A nanobody against a Geoalkalibacter HPt domain-containing protein

Target, the HPt domain-containing protein: MSSNTLPPPVDLTDLIEDLGSQKSVISSLIEQFNIDCPRYVRTLNEAICQKDGAKIEKTAHSMKSLLGIFQALQAYALAEEVEQRGRENKFEGIDALAVELNQEVERVQTYLARF

Starting nanobody (VHH): QVQLVESGGGLVQAGDSLRLSCAASGRTIYVANMAWFRQAPGKEREFVAAINWYGGKTYYADSVRGRFTISKDNAKNTVNLRMNSLKSEDTAIYYCAAKRLGFGRNVPAESVYNYWGQGTQVTVSS

The site was a mostly helical surface where target L15, L19, V25, L29 and I69 formed a hydrophobic patch, bordered by acidic D14, D18 and D36. Binder I29 and Y30 (CDR1), Y54 (CDR2) and L101 (CDR3) covered the patch, while R105, K99 and R27 paired with the respective acids. Numbering runs sequentially along each chain and follows no antibody scheme. All structures and outcomes here were computed, and none was measured.

Round 1 tried A32L in CDR1, where the alanine rested against target D18. The variant came out behind in the prediction and had no reliable bound arrangement. The space beside the aspartate may have been too tight for leucine.

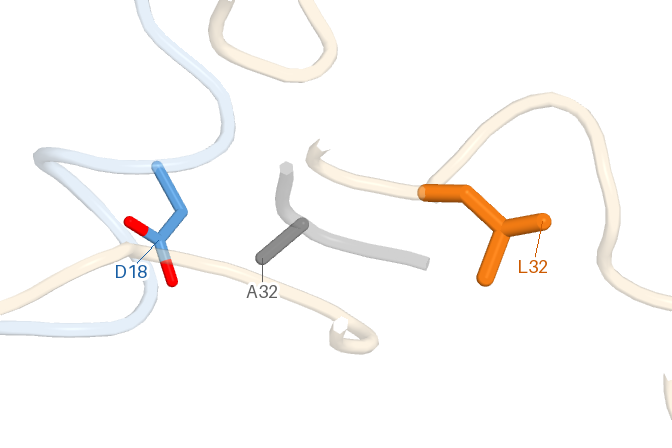
A32L overlaid on the parent's pose near target D18, with the old side chain gray, the new one orange and target residues blue. Each close-up shows one of several predicted models, with close polar atoms joined by dashes; the discussion ignores those that don't recur across predictions.

Round 2 made L101P in CDR3, replacing a leucine that touched target L15, D18, L19 and L29. This came out ahead in the prediction and became the parent sequence. Proline kept only the contacts with L19 and L29. Binder F103 newly reached target I69, and binder Y54 lost its backbone hydrogen bond to target Q22. Proline restricts the backbone, so it may have held the loop in a suitable shape.

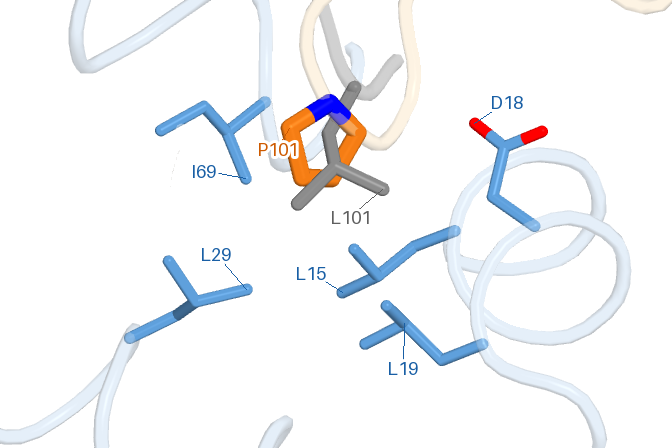
L101P with target L15, D18, L19, L29 and I69.

Round 3 combined P101Y and G104K in CDR3. The proline lay against target L19 and L29, and the glycine grazed target D14 and D18. The prediction put the pair far behind. The tyrosine met target L15 and I69 instead, and the lysine found no lasting partner. Binder Y30 gained contacts, but A32 and K99 lost hold of target D18, and Y54 left target Q22. That suggested a shifted binder, though neither change could be blamed alone.

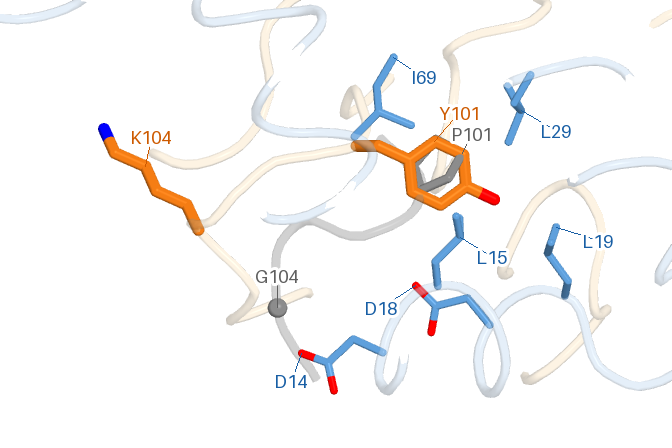
P101Y and G104K with target D14, L15, D18, L19, L29 and I69.

Round 4 removed a hydroxyl in CDR1 with Y30F, at a ring that sat on target L29 and I69. The variant fell behind in the prediction. Phenylalanine kept those contacts and added target L66, but binder R100 lost a hydrogen bond to the backbone of target S65. The hydroxyl may have helped position the ring, although the contacts did not show how.

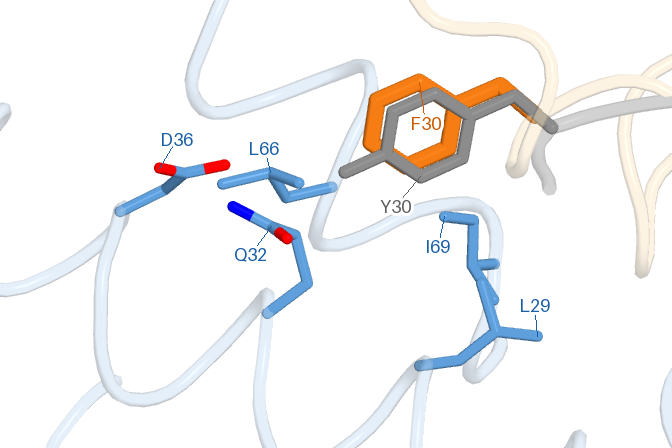
Y30F among target L29, Q32, D36, L66 and I69.

Round 5 paired N52T in CDR2 with G104T in CDR3. The asparagine hydrogen-bonded to the backbone of target D18, and the glycine lightly touched target D14 and D18. The result was far behind in the prediction, with no dependable placement. Threonine may have been too short to replace that bond, too bulky for the glycine's spot, or both.

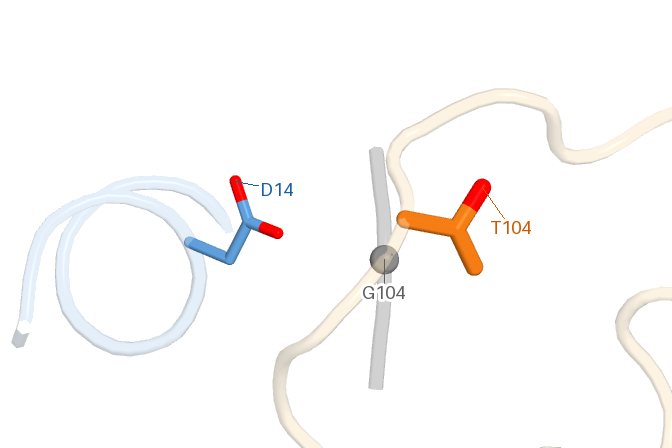
G104T beside target D14.

Round 6 tested G102N and R105K in CDR3. In the parent sequence, the glycine's backbone hydrogen-bonded to target D18 and Q71, and the arginine lay against target D14 in a salt bridge. These changes came out far behind in the prediction, leaving the complex uncertain. Asparagine could have crowded the close backbone approach, while lysine kept the charge but lacked arginine's broad hydrogen-bonding group.

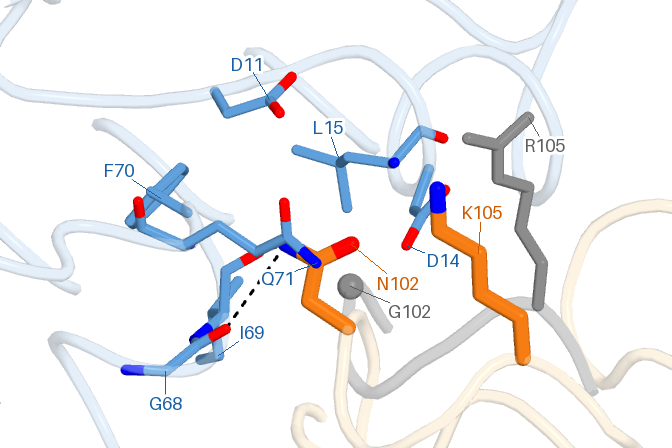
G102N and R105K near target D11, D14, L15, G68, I69 and Q71.

Round 7 introduced R27Y and I29V in CDR1. In this parent sequence the arginine only brushed target Q32 and D36, and the isoleucine touched target L29. The prediction placed the variant far behind and gave no clear binding mode. Losing a positive charge near an acid and trimming a hydrophobic contact were both plausible costs.

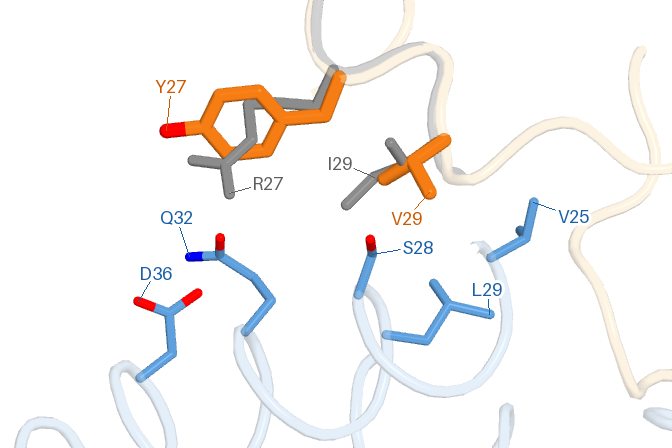
R27Y and I29V with target V25, S28, L29, Q32 and D36.

Round 8 made R27W and G102W, replacing the same arginine near target Q32 and D36 and the glycine bonded to target D18 and Q71. The variant landed far behind in the prediction and could not be placed reliably. Crowding at binder position 102 would fit round 6 too, but neither round isolated it.

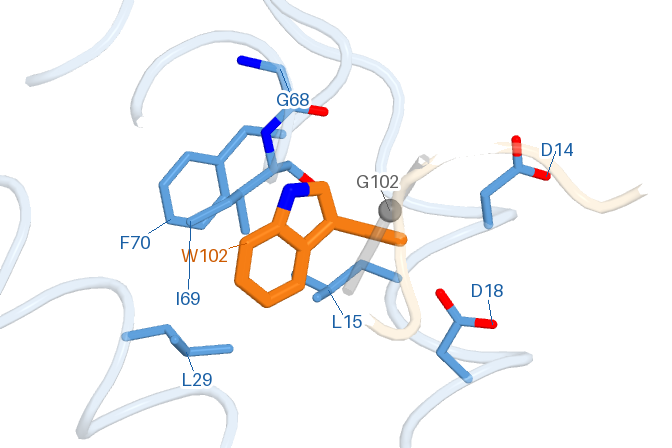
G102W overlaid on the parent's pose among target D14, L15, D18, L29, G68, I69 and F70.

Round 9 tried F103M in CDR3, where the ring lay across target S65, G68 and I69. Methionine came out behind in the prediction. It retained only the G68 contact. A glycine leaves a helix surface exposed, and a flat ring probably covered that surface better than a flexible chain.

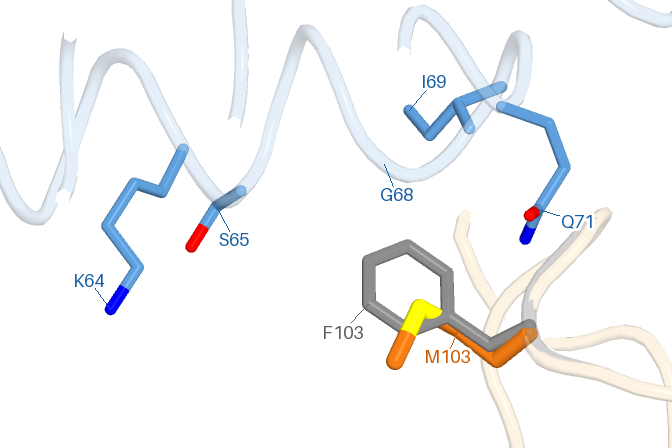
F103M with target K64, S65, G68, I69 and Q71.

Round 10 replaced the same ring over target S65, G68 and I69 through F103T. This change fell far behind in the prediction, with no trustworthy complex. Small, polar threonine presumably covered even less of the helix than methionine had.

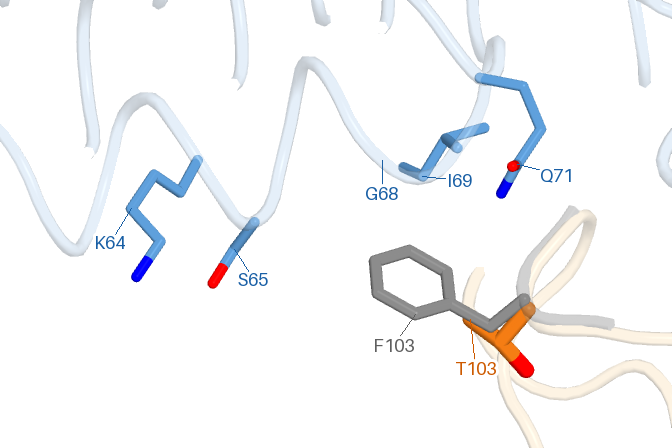
F103T with target K64, S65, G68, I69 and Q71.

Round 11 joined N33M in CDR1 to N52R in CDR2. Binder N33 skimmed target D18, and N52 bonded to that residue's backbone. Together they came out far behind in the prediction, and the binder's position was unresolved. As in round 5, losing the N52 bond was a possible cause, confounded by the other change.

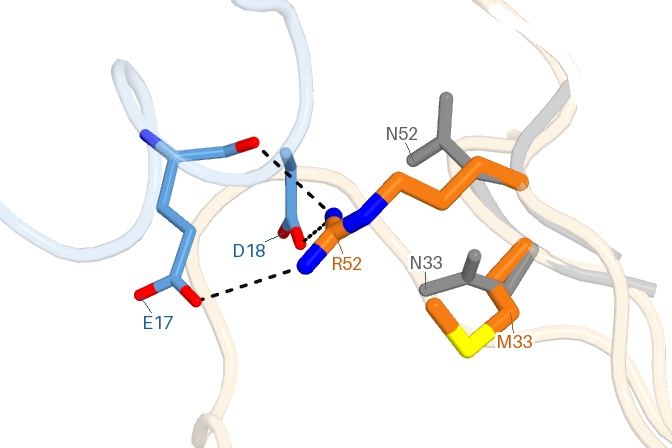
N33M and N52R beside target E17 and D18.

Round 12 combined T28I in CDR1 with R100M in CDR3. The threonine had no persistent target contact, while the arginine touched target S65 and hydrogen-bonded to its backbone. The pair came out far ahead in the prediction, and both changes entered the parent sequence. Methionine lay against target S65 and I69, whereas the new isoleucine still had no regular partner. Binder Q1 and Y30 gained hydrogen bonds to target Y40 and D36, respectively, although binder R27 now sat near the like charge of target R39. A nonpolar chain at position 100 probably suited the edge of the hydrophobic patch, but an indirect contribution from T28I could not be excluded.

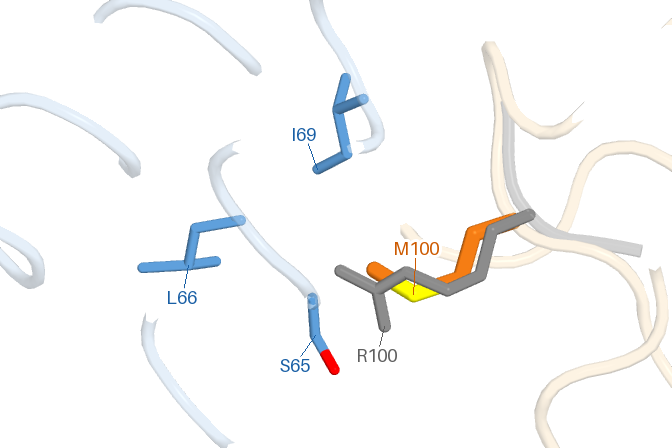
R100M with target S65, L66 and I69.

Round 13 made Y54V in CDR2, where the tyrosine spanned target L19, Q22 and V25. The prediction left it far behind. Valine reached only Q22, and the recently gained hydrogen bonds from binder Q1 and Y30 disappeared. The ring's reach onto the hydrophobic patch seemed to steady the wider interface.

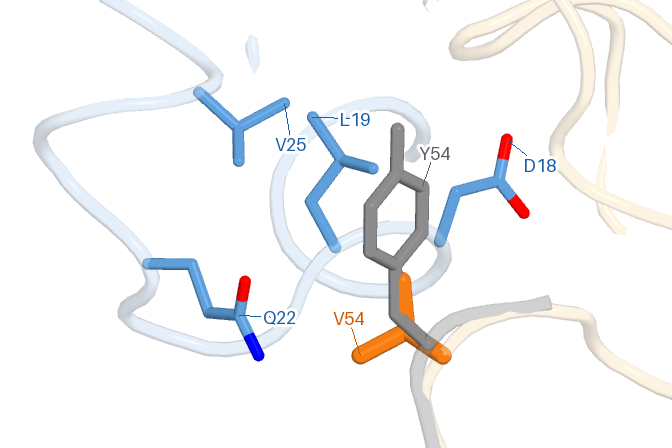
Y54V with target D18, L19, Q22 and V25.

Round 14 tested N33Y in CDR1 and F103W in CDR3. The asparagine had marginal contact with target D18, and the phenylalanine covered target S65, G68 and I69. This variant moved ahead in the prediction and became the parent sequence. The tyrosine still only grazed D18. Tryptophan touched target S65, G68 and Y76, leaving I69, and hydrogen-bonded to the S65 backbone. Binder R105 lost a contact with target E17. A benefit from a larger ring with a hydrogen-bond donor would fit rounds 9 and 10, though F103W was not tested alone.

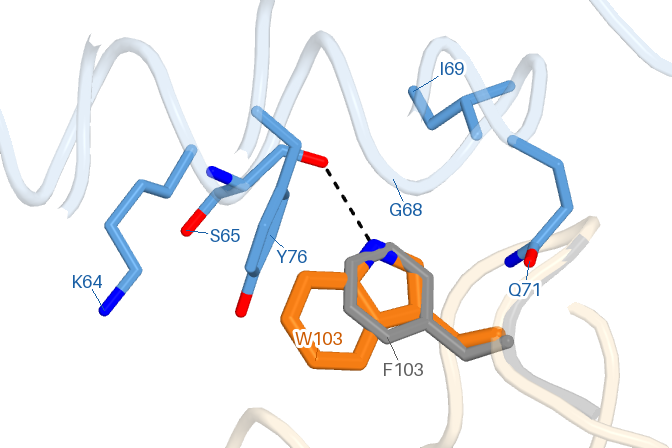
F103W with target K64, S65, G68, I69, Q71 and Y76.

Round 15 changed two CDR3 glycines with G102L and G104D. The first bonded through its backbone to target D18 and Q71, and the second brushed target D14, D18 and Q71. The variant came out far behind in the prediction, without a convincing bound arrangement. Leucine may not have fitted, and the new aspartate may have been repelled by the target's acids.

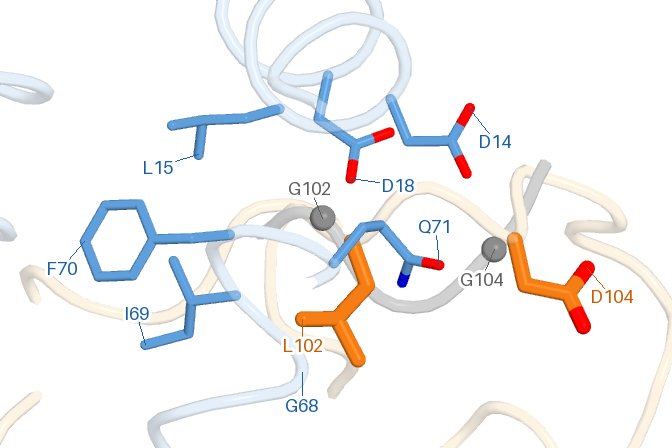
G102L and G104D overlaid on the parent's pose near target D14, L15, D18, G68, I69 and Q71.

Round 16 paired Y33D in CDR1 with G104S in CDR3. Both old residues lightly touched target D18, and the glycine also skimmed target D14 and Q71. The prediction put these changes far behind and did not settle the binder's placement. An acid near D18 was one likely liability, and a side chain at position 104 was another.

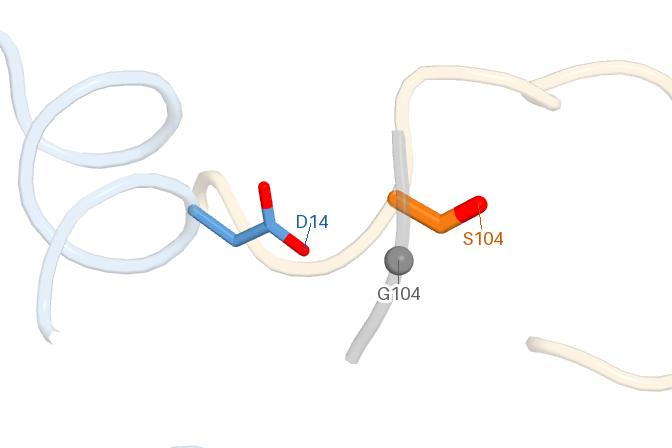
G104S overlaid on the parent's pose beside target D14.

Round 17 made G104S alone, at the glycine bordering target D14, D18 and Q71. It too came out far behind in the prediction. Serine grazed only D14, and binder W103 lost its hydrogen bond to target S65. New contacts from binder Y33 to target D18, including a hydrogen bond, and from binder P101 to target L15 did not compensate. Glycine probably allowed a loop shape that seated W103's ring, and a need for that shape would fit every variant with a replacement at position 104.

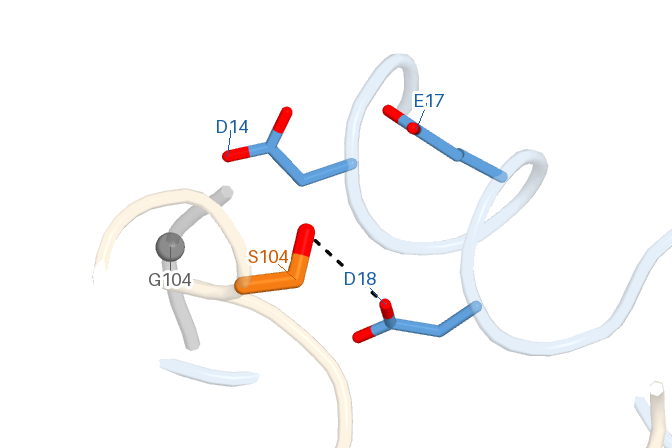
G104S with target D14, E17 and D18.

The best design was the parent sequence from round 14, carrying T28I, N33Y, R100M, L101P and F103W. It came out far ahead of the start in the prediction, with a confidently modelled interface.

Final nanobody: QVQLVESGGGLVQAGDSLRLSCAASGRIIYVAYMAWFRQAPGKEREFVAAINWYGGKTYYADSVRGRFTISKDNAKNTVNLRMNSLKSEDTAIYYCAAKMPGWGRNVPAESVYNYWGQGTQVTVSS

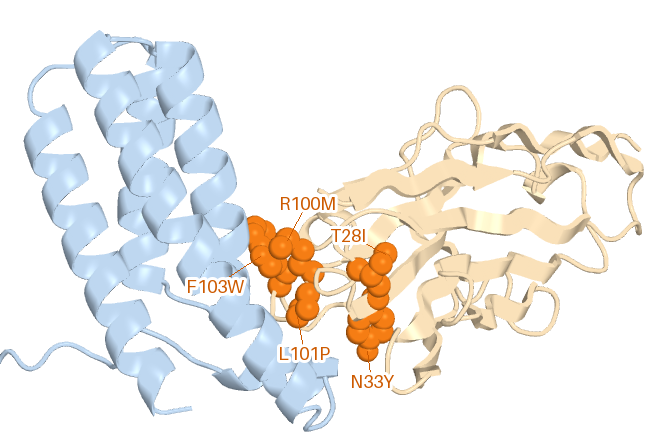
The final complex, with the target pale blue, the binder pale orange and side chains that differ from the start as orange spheres.

Against this target, the predictions favored a binder that covered the hydrophobic patch with nonpolar and aromatic side chains. Binder I29, Y30 and P101 gathered on target L29, binder Y54 reached target L19 and V25, and binder M100 met target I69. Tyrosine was preferred to phenylalanine at position 30, where it ultimately hydrogen-bonded to target D36. Position 103 did best with a broad aromatic ring over target G68.

Around that patch, the favored design paired binder R27, K99 and R105 with target D36, D18 and D14, respectively. It also held target D18 through binder N52 and the backbone of G102, although the changes at 27, 29, 52, 102 and 105 were only tested in pairs. The predictions argued against adding bulk at binder A32, replacing the rings at 54 or 103 with smaller nonaromatic chains, and replacing G104, which mattered despite its faint contact. Less directly, they also disfavored a side chain at 102 and new acids facing target D14 and D18.